# Side chains at the interface of a minibinder and a pentapeptide repeat protein

A tryptophan in a loop, with charged residues close by on either side, was the most distinctive residue of this site. The target was a pentapeptide repeat protein from Bacillota, possibly a single domain of it, and its partner was a 94-residue minibinder.

Target sequence: MFGANLRGADLSNANLSCASMDQMIWDIHTVFYPLQCPDSGSYIGYKKASGLVVELEIPADARRSSATSRKCRASKAKVLSITDINGNPAGGQVKSNYDPDFVYTIGEIVEVSDFDDDRWNECSTGIHHFITRAEAVIYK

Starting binder sequence: SLRARAERSVARHYRKYAPYLARPGLTLEQRLYVVLVALKQIVAEFFANTKNPDLPENKALLLAIIKRQFKGDLPEEEVEKHFQNIFNAKPHDP

This is the structural model for those sequences.
Amino acid sequence: MFGANLRGADLSNANLSCASMDQMIWDIHTVFYPLQCPDSGSYIGYKKASGLVVELEIPADARRSSATSRKCRASKAKVLSITDINGNPAGGQVKSNYDPDFVYTIGEIVEVSDFDDDRWNECSTGIHHFITRAEAVIYK
Amino acid sequence: SLRARAERSVARHYRKYAPYLARPGLTLEQRLYVVLVALKQIVAEFFANTKNPDLPENKALLLAIIKRQFKGDLPEEEVEKHFQNIFNAKPHDP
């Protein structure tokens, strides 16, 4: 019973973090806490931008990082799709929430030149994303 | 008072995680993970419950309480570094 139903799914939540550390079969005492995103290979991530959901392919050679929350950072990503919260196509491009000159365009690669390799600087530079679409949809 | 509320908040969150910090054989990375989770919750509660949390005197008060509480768990300079990163977090996400 312990550990299986709270394992790593939402480490940003205080209760989940406590349960993960206390109830996990693979004990925090003996294993470095793994990245939320895959540590190698390419993978799909999701982020919200201007109220839309941007689907990203994080290429295998991208630097990637995460720490105590489900939110990940990557040095670059290929834009695969842009949809509204219901999954309907929503145009070919969307602007970043904070940088109007940073635009996500379907088919193009976005990149940051100053990716912060320090895992513990969790809000630092990088293309922030979640592993699941649902997480991106509920993100404020 | 703000001091009293902040002291209670820090103590409450610390008590929640103290059993994990007391486990023998924790690596630095494991200890850091637990401390960071606690700090994030403390700072979130401070912002939720404090008028003008960004005032230098209010920030300094919270940091002093945090340094005192976590004294035995991480070096003071590490606690302060991570506090500043969490407290001053801005979206660096394009």

At the start, binder helix 2 lay against that tryptophan, target Trp120, while the binder's C-terminal tail ran along target Cys123 to His128. All structures and effects on binding were computed, not measured. Each trial was compared with the parent sequence, meaning the best design up to that point.

## 1. Glu29 to Asp and Gln41 to Glu

In binder helix 2, Glu29 rested against target Trp120, while Gln41 had no steady partner. The double variant was predicted to bind the target about as well, and the parent sequence stayed. Asp29 still reached the tryptophan and Glu41 only grazed target Cys18, suggesting that neither the shorter acid nor the added charge altered much.

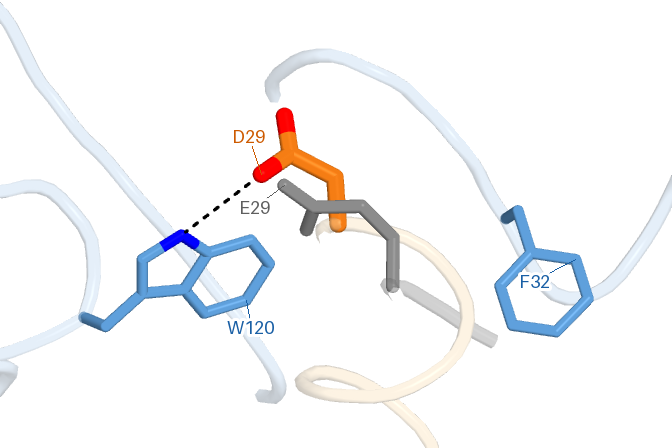
Glu29 to Asp beside target Phe32 and Trp120, with the old side chain gray, the new one orange and target residues blue. Dashes in these pictures mark polar contacts in a single prediction; some don't hold up in repeat predictions, and the text doesn't count them.

## 2. Gln30 to Leu

Gln30, also in helix 2, brushed target Ile28, Thr30 and Val31. The substitution compromised predicted affinity and was dropped. No reliable binding arrangement emerged, so contacts could not explain the loss. Hydrophobic neighbors alone were evidently a poor guide to whether leucine would suit this position.

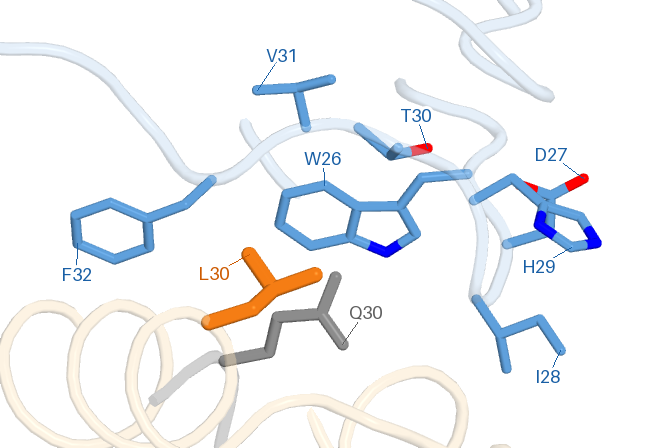
Gln30 to Leu beside the target loop from Trp26 to Phe32.

## 3. His92 to Lys

His92, in the binder's tail, lay against target Cys123, Ser124 and Thr125. As a result of the substitution, predicted affinity increased, and Lys92 entered the parent sequence.

Lys92 stayed against target Ser124 and Thr125 and formed main-chain hydrogen bonds with the backbone of Cys123 and Gly126. Since these bonds did not involve its charged tip, the flexible side chain may have helped by letting the tail settle closer than a rigid ring allowed.

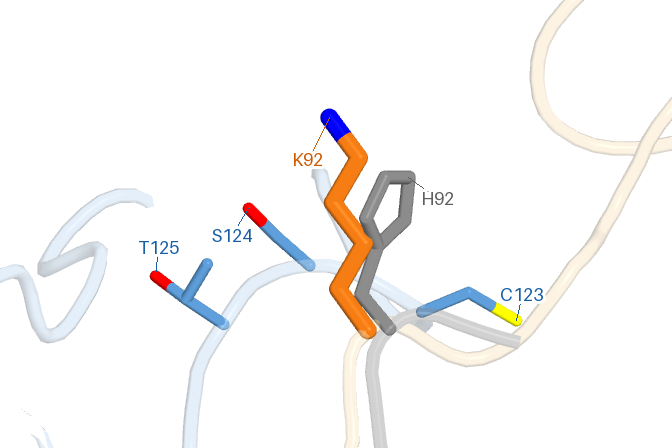
His92 to Lys beside target Cys123, Ser124 and Thr125.

## 4. Tyr33 to Val and Asp93 to Thr

Binder Tyr33, in helix 2, touched the target's Tyr33, Thr68 and Trp120. In the tail, Asp93 formed a salt bridge with target Lys47 and a hydrogen bond to the backbone of target His128. The variant was predicted to bind worse and was discarded. It could not be placed with confidence. Losing the tail's charge pair was a plausible cause, although the two substitutions were not separated.

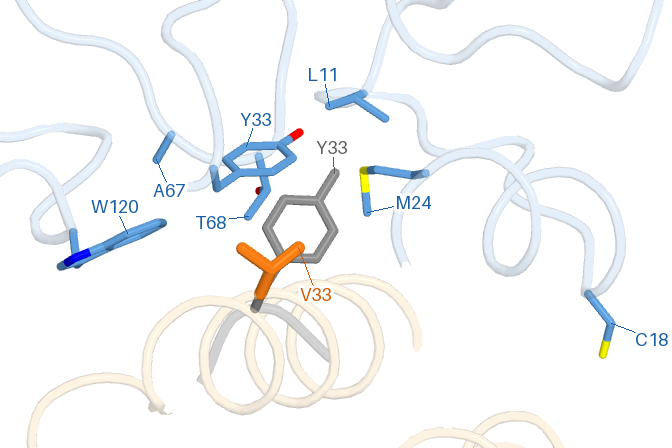
Binder Tyr33 to Val, with target residues including Tyr33, Thr68 and Trp120.

## 5. Leu32 to Phe and Lys92 to Asn

Leu32 of helix 2 leaned on target Trp120, and Lys92 held the tail along target Cys123 to Gly126. These substitutions compromised modelled affinity and were not kept. With no dependable structure to inspect, crowding at the tryptophan and a loosened tail both remained possible explanations.

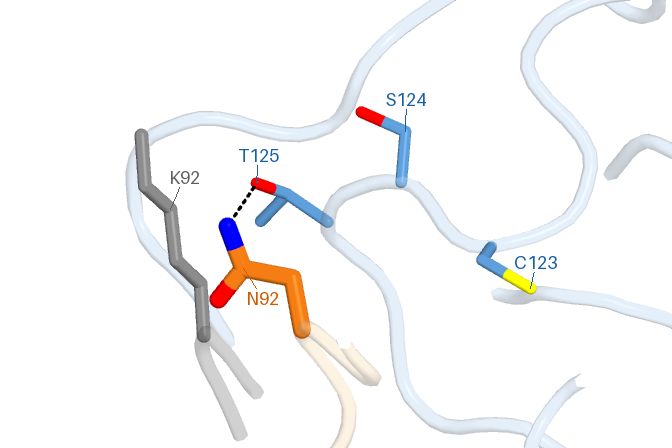
Lys92 to Asn beside target Cys123, Ser124 and Thr125.

## 6. Asn85 to Tyr and Pro91 to Asp

Asn85, in helix 4, hydrogen-bonded to target Asn121, while Pro91 in the tail sat against target Tyr98. As a result of the pair, computed affinity increased, and both were carried forward.

The binder shifted, and Tyr85 formed hydrogen bonds to the backbone of target Asn121, Cys123 and Ser124. Asp91 gained a salt bridge with target Lys71 and hydrogen bonds to target His128 and Tyr139. Tyrosine's longer reach, the new charge pair, or both could have supplied the gain.

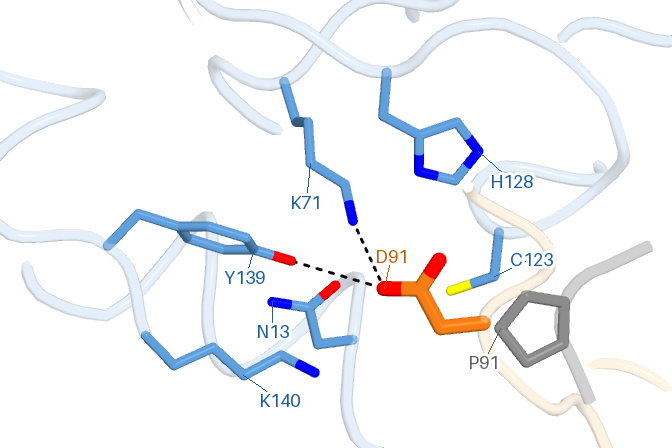
Pro91 to Asp near target Lys71, His128 and Tyr139, with the old binder laid onto the new pose.

## 7. Leu36 to Ile

Leu36 was another helix 2 residue touching target Trp120. The Ile36 variant was predicted to bind better and became the parent sequence. Isoleucine kept that contact, while binder Tyr20 and Val34 now met target Val31, and binder Val43 met target Ala19. Branching nearer the backbone may have adjusted how the helix sat, improving packing elsewhere.

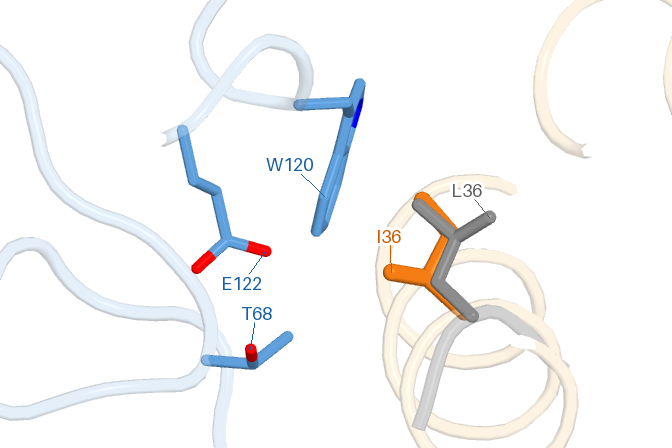
Leu36 to Ile beside target Thr68, Trp120 and Glu122.

## 8. Phe87 to Gln

Phe87, in helix 4, made only glancing contact with target Ser17. The substitution left predicted affinity about level and was not adopted. The backbone of Gln87 hydrogen-bonded to target Asn15, but a backbone bond between binder Ala89 and target Cys18 disappeared, so gains and losses may have cancelled.

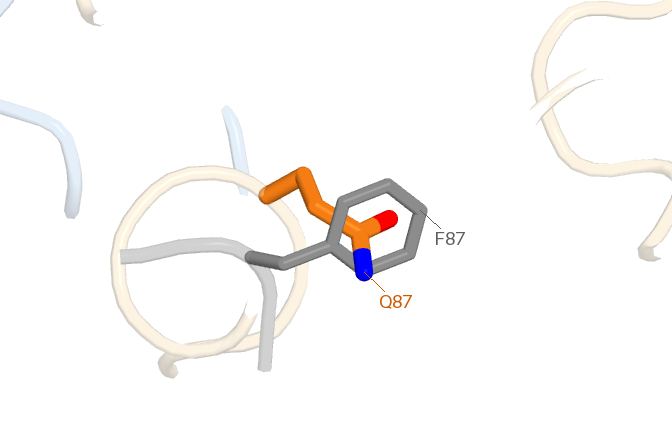
Phe87 to Gln, with no target residue near enough to be drawn.

## 9. Tyr20 to Ser and Lys92 to Thr

Tyr20, in helix 1, covered target Trp26, Ile28 and Val31 and hydrogen-bonded to the Ile28 backbone. Binder Lys92 lay along target Cys123 to Thr125. As a result of these substitutions, expected affinity decreased, and the parent sequence stood.

Both smaller residues scarcely reached the target, and the binder moved, losing contacts with target Val31 and Ala19. Reduced hydrophobic cover or a looser tail could each have been responsible.

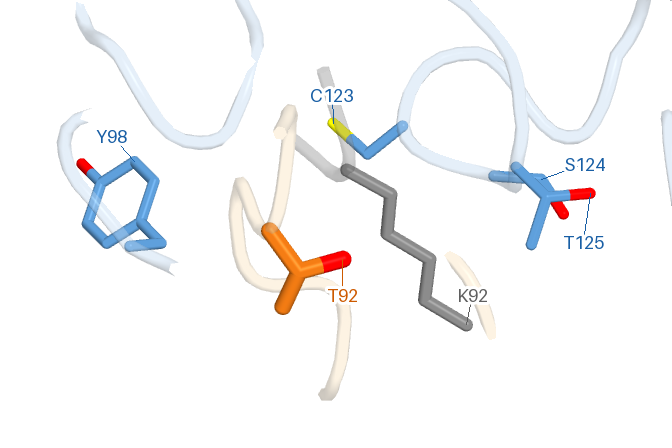
Lys92 to Thr beside target Tyr98, Cys123, Ser124 and Thr125.

## 10. Val37 to Thr and His82 to Arg

Val37 of helix 2 touched target Trp26 and Thr68, and His82 of helix 4 touched target Trp120. This variant was predicted to bind better, and both substitutions were retained.

Thr37 now rested on target Met24. Arg82 kept the tryptophan contact and added a salt bridge with target Asp118. Arginine can lie along an aromatic ring while offering its charge to a nearby acid, which probably suited this loop, though Thr37 may also have contributed.

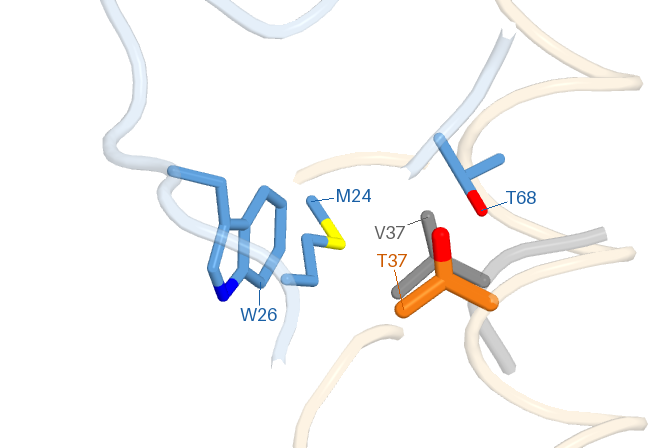
Val37 to Thr beside target Met24, Trp26 and Thr68.

## 11. Tyr85 to Asn

Binder Tyr85 lay against target Asn121 and bonded to the backbone of target Cys123 and Ser124. Restoring the original asparagine compromised predicted affinity, so tyrosine stayed. Asn85 hydrogen-bonded to target Asn121 but lost the backbone bonds, and the binder shifted. This isolated reversal supported a role for tyrosine itself, probably because it carried a hydroxyl farther along the loop.

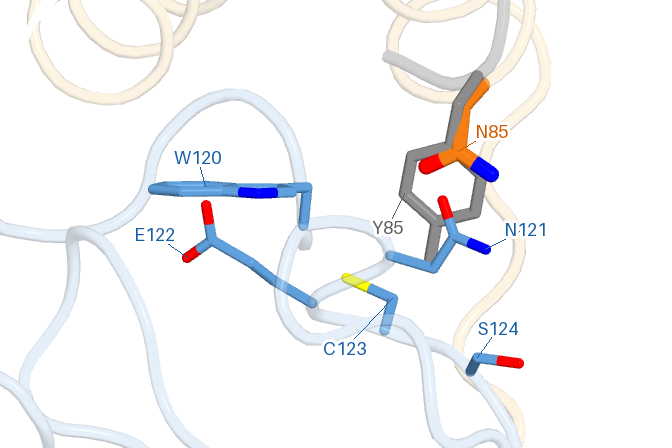
Tyr85 to Asn beside the target loop from Trp120 to Ser124.

## 12. Tyr33 to Phe and Arg82 to Gln

Binder Tyr33 contacted target Tyr33, Thr68 and Trp120, while binder Arg82 engaged target Asp118 and Trp120. As a result of the two changes, modelled affinity decreased, and neither was kept. In a shifted arrangement, Phe33 preserved the ring's contacts, whereas Gln82 lost the salt bridge and hardly reached the tryptophan. Position 82 was thus the likelier cause.

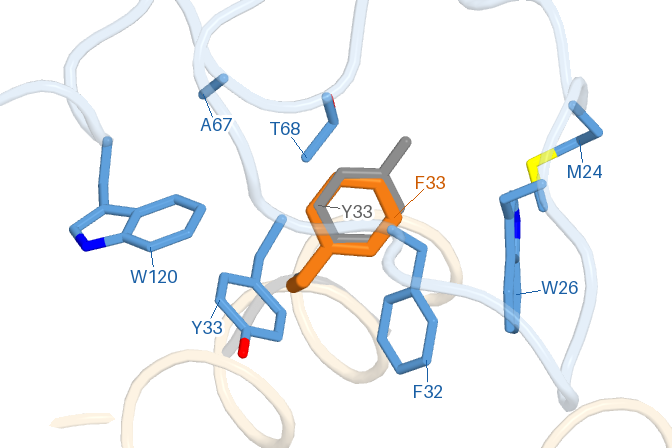
Binder Tyr33 to Phe, with target residues including Tyr33, Thr68 and Trp120.

## 13. Pro94 to Arg

Pro94, the binder's last residue, bonded through its backbone to target Lys47 and Tyr104 and nestled against target Phe102 and Ile127. The Arg94 variant was predicted to bind about as well, and proline remained. Arginine gained a salt bridge with target Asp99 and backbone bonds to target Ser96 and Gly126, but gave up Lys47 and Ile127. It apparently exchanged one workable set of contacts for another.

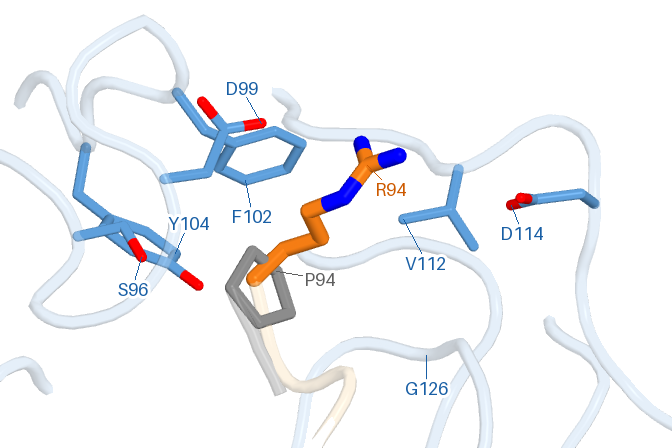
Pro94 to Arg, with target residues including Ser96, Asp99, Phe102 and Tyr104.

## 14. Arg82 to Met

Arg82, which paired with target Asp118 and lay on target Trp120, was now replaced alone. The substitution compromised computed affinity and was rejected. Met82 still touched the tryptophan, but the salt bridge was gone and the binder moved. A long nonpolar chain seemed insufficient here, pointing to the value of the positive charge.

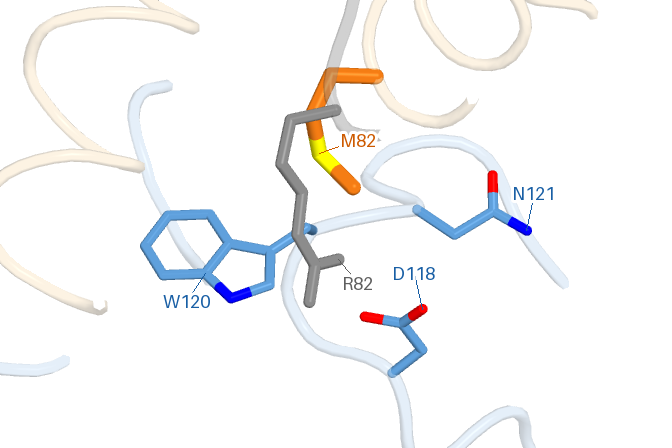
Arg82 to Met beside target Asp118, Trp120 and Asn121.

## 15. Arg23 to Gln

Arg23, in the loop after helix 1, touched target Ile28 and hydrogen-bonded to its backbone. After the substitution, predicted affinity held, and the parent sequence was unchanged. Gln23 only skimmed that isoleucine, while binder Val34 reached target Phe32 as the binder shifted. The lost bond was probably minor or easily compensated.

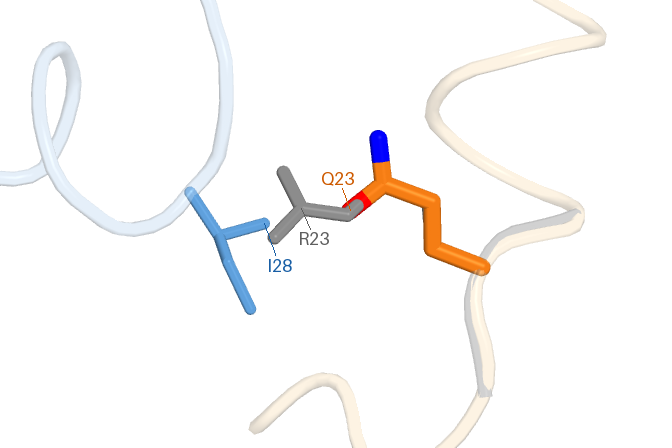
Arg23 to Gln near target Ile28, with the old binder laid onto the new pose.

## 16. Tyr20 to Met

Tyr20 of helix 1 lay across target Trp26, Ile28 and Val31. The Met20 variant was predicted to bind about as well and was not carried forward. Methionine retained target Ile28 and Val31, and the repositioned binder brought Leu26 and Val34 onto target Phe32. Together with the earlier serine variant, this suggested that hydrophobic bulk mattered more than an aromatic ring.

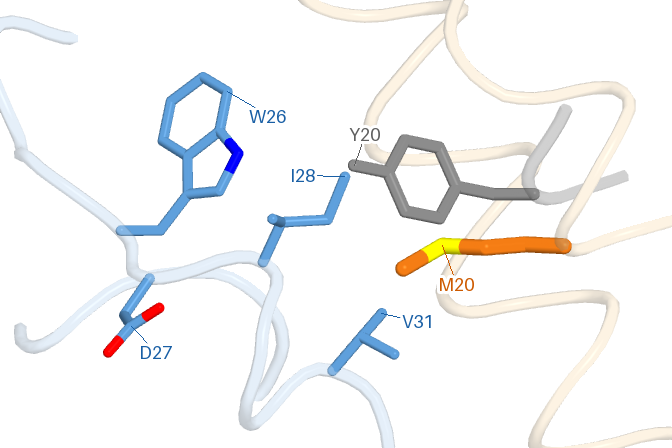
Tyr20 to Met beside target Trp26, Asp27, Ile28 and Val31.

## 17. Tyr33 to Asn and Asn49 to Phe

In helix 2, binder Tyr33 touched target Tyr33, Thr68 and Trp120, while Asn49 had no steady target contact. The substitutions spared predicted affinity but did not displace the parent sequence.

Asn33 kept only the tryptophan contact, and Phe49 found no partner. The binder shifted and gained contacts with target Val31 and Phe32, perhaps compensating. The ring at binder position 33 therefore seemed dispensable, at least here, which cast more suspicion on the companion substitutions in trials 4 and 12.

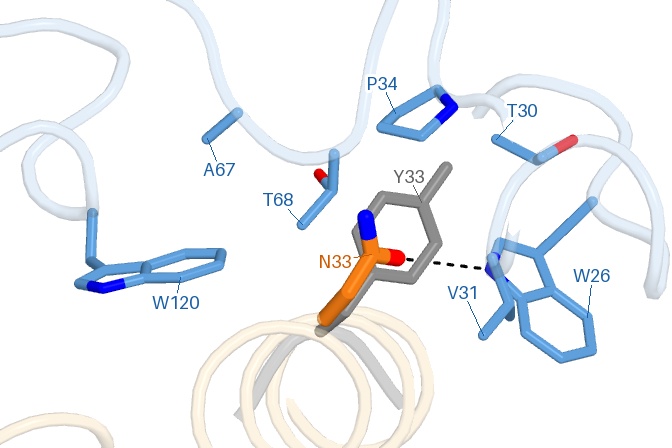
Binder Tyr33 to Asn, with target residues including Val31, Thr68 and Trp120.

## 18. Arg8 to Gln

Arg8, in helix 1, had no lasting contact with the target. With glutamine in its place, computed affinity held, and the parent sequence stayed. Gln8 likewise engaged nothing, which probably explained the tolerance, although the binder shifted and its Arg23 lost the bond to target Ile28.

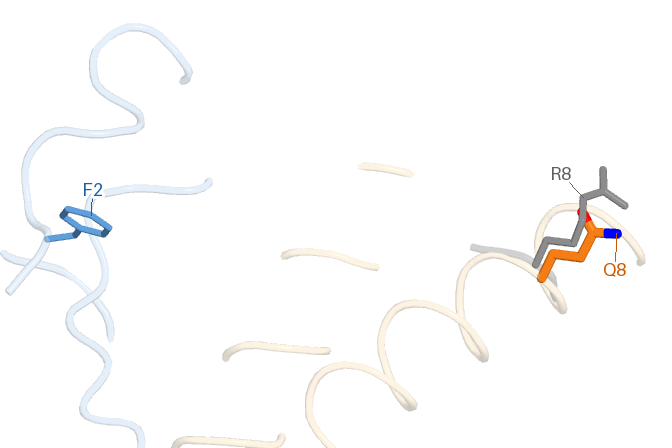
Arg8 to Gln, shown with target Phe2.

## What the target wanted from a binder

The best design came from trial 10 and was predicted to bind far better than the start, with a confidently modelled interface. It carried Leu36 to Ile, Val37 to Thr, His82 to Arg, Asn85 to Tyr, Pro91 to Asp and His92 to Lys.

Final binder sequence: SLRARAERSVARHYRKYAPYLARPGLTLEQRLYVVITALKQIVAEFFANTKNPDLPENKALLLAIIKRQFKGDLPEEEVEKRFQYIFNAKDKDP

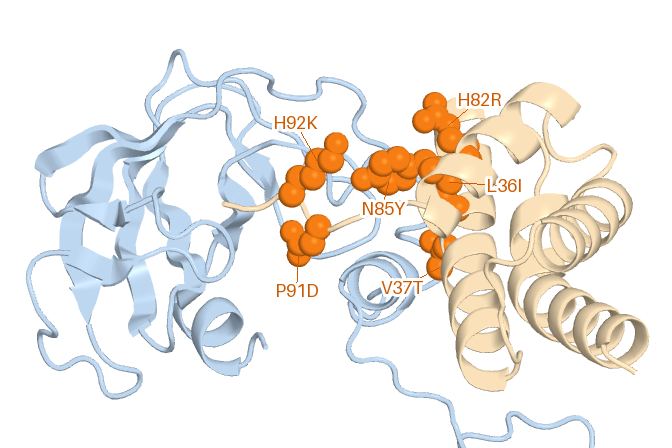
The final complex, with the target pale blue, the binder pale orange and side chains differing from the start as orange spheres.

The predictions favored surrounding target Trp120 with binder positions 29, 32, 33, 36 and 82, preferably with isoleucine at 36 and, at 82, an arginine that also reached target Asp118. Along target Cys123 to Thr125, they favored hydrogen bonds to the backbone, made by binder Tyr85 and the main chain of Lys92. Binder Asp91 and Asp93 matched target Lys71 and Lys47, and binder Thr37 met target Met24, though none was tested alone.

The predictions were more permissive at binder positions 8, 23, 87 and 94, and accepted methionine as well as tyrosine at 20. They disfavored leucine at 30, an uncharged residue at 82 and asparagine at 85. On the weaker evidence of paired substitutions, they also argued against a small polar residue at 20, a short one at 92 and removal of the acid at 93.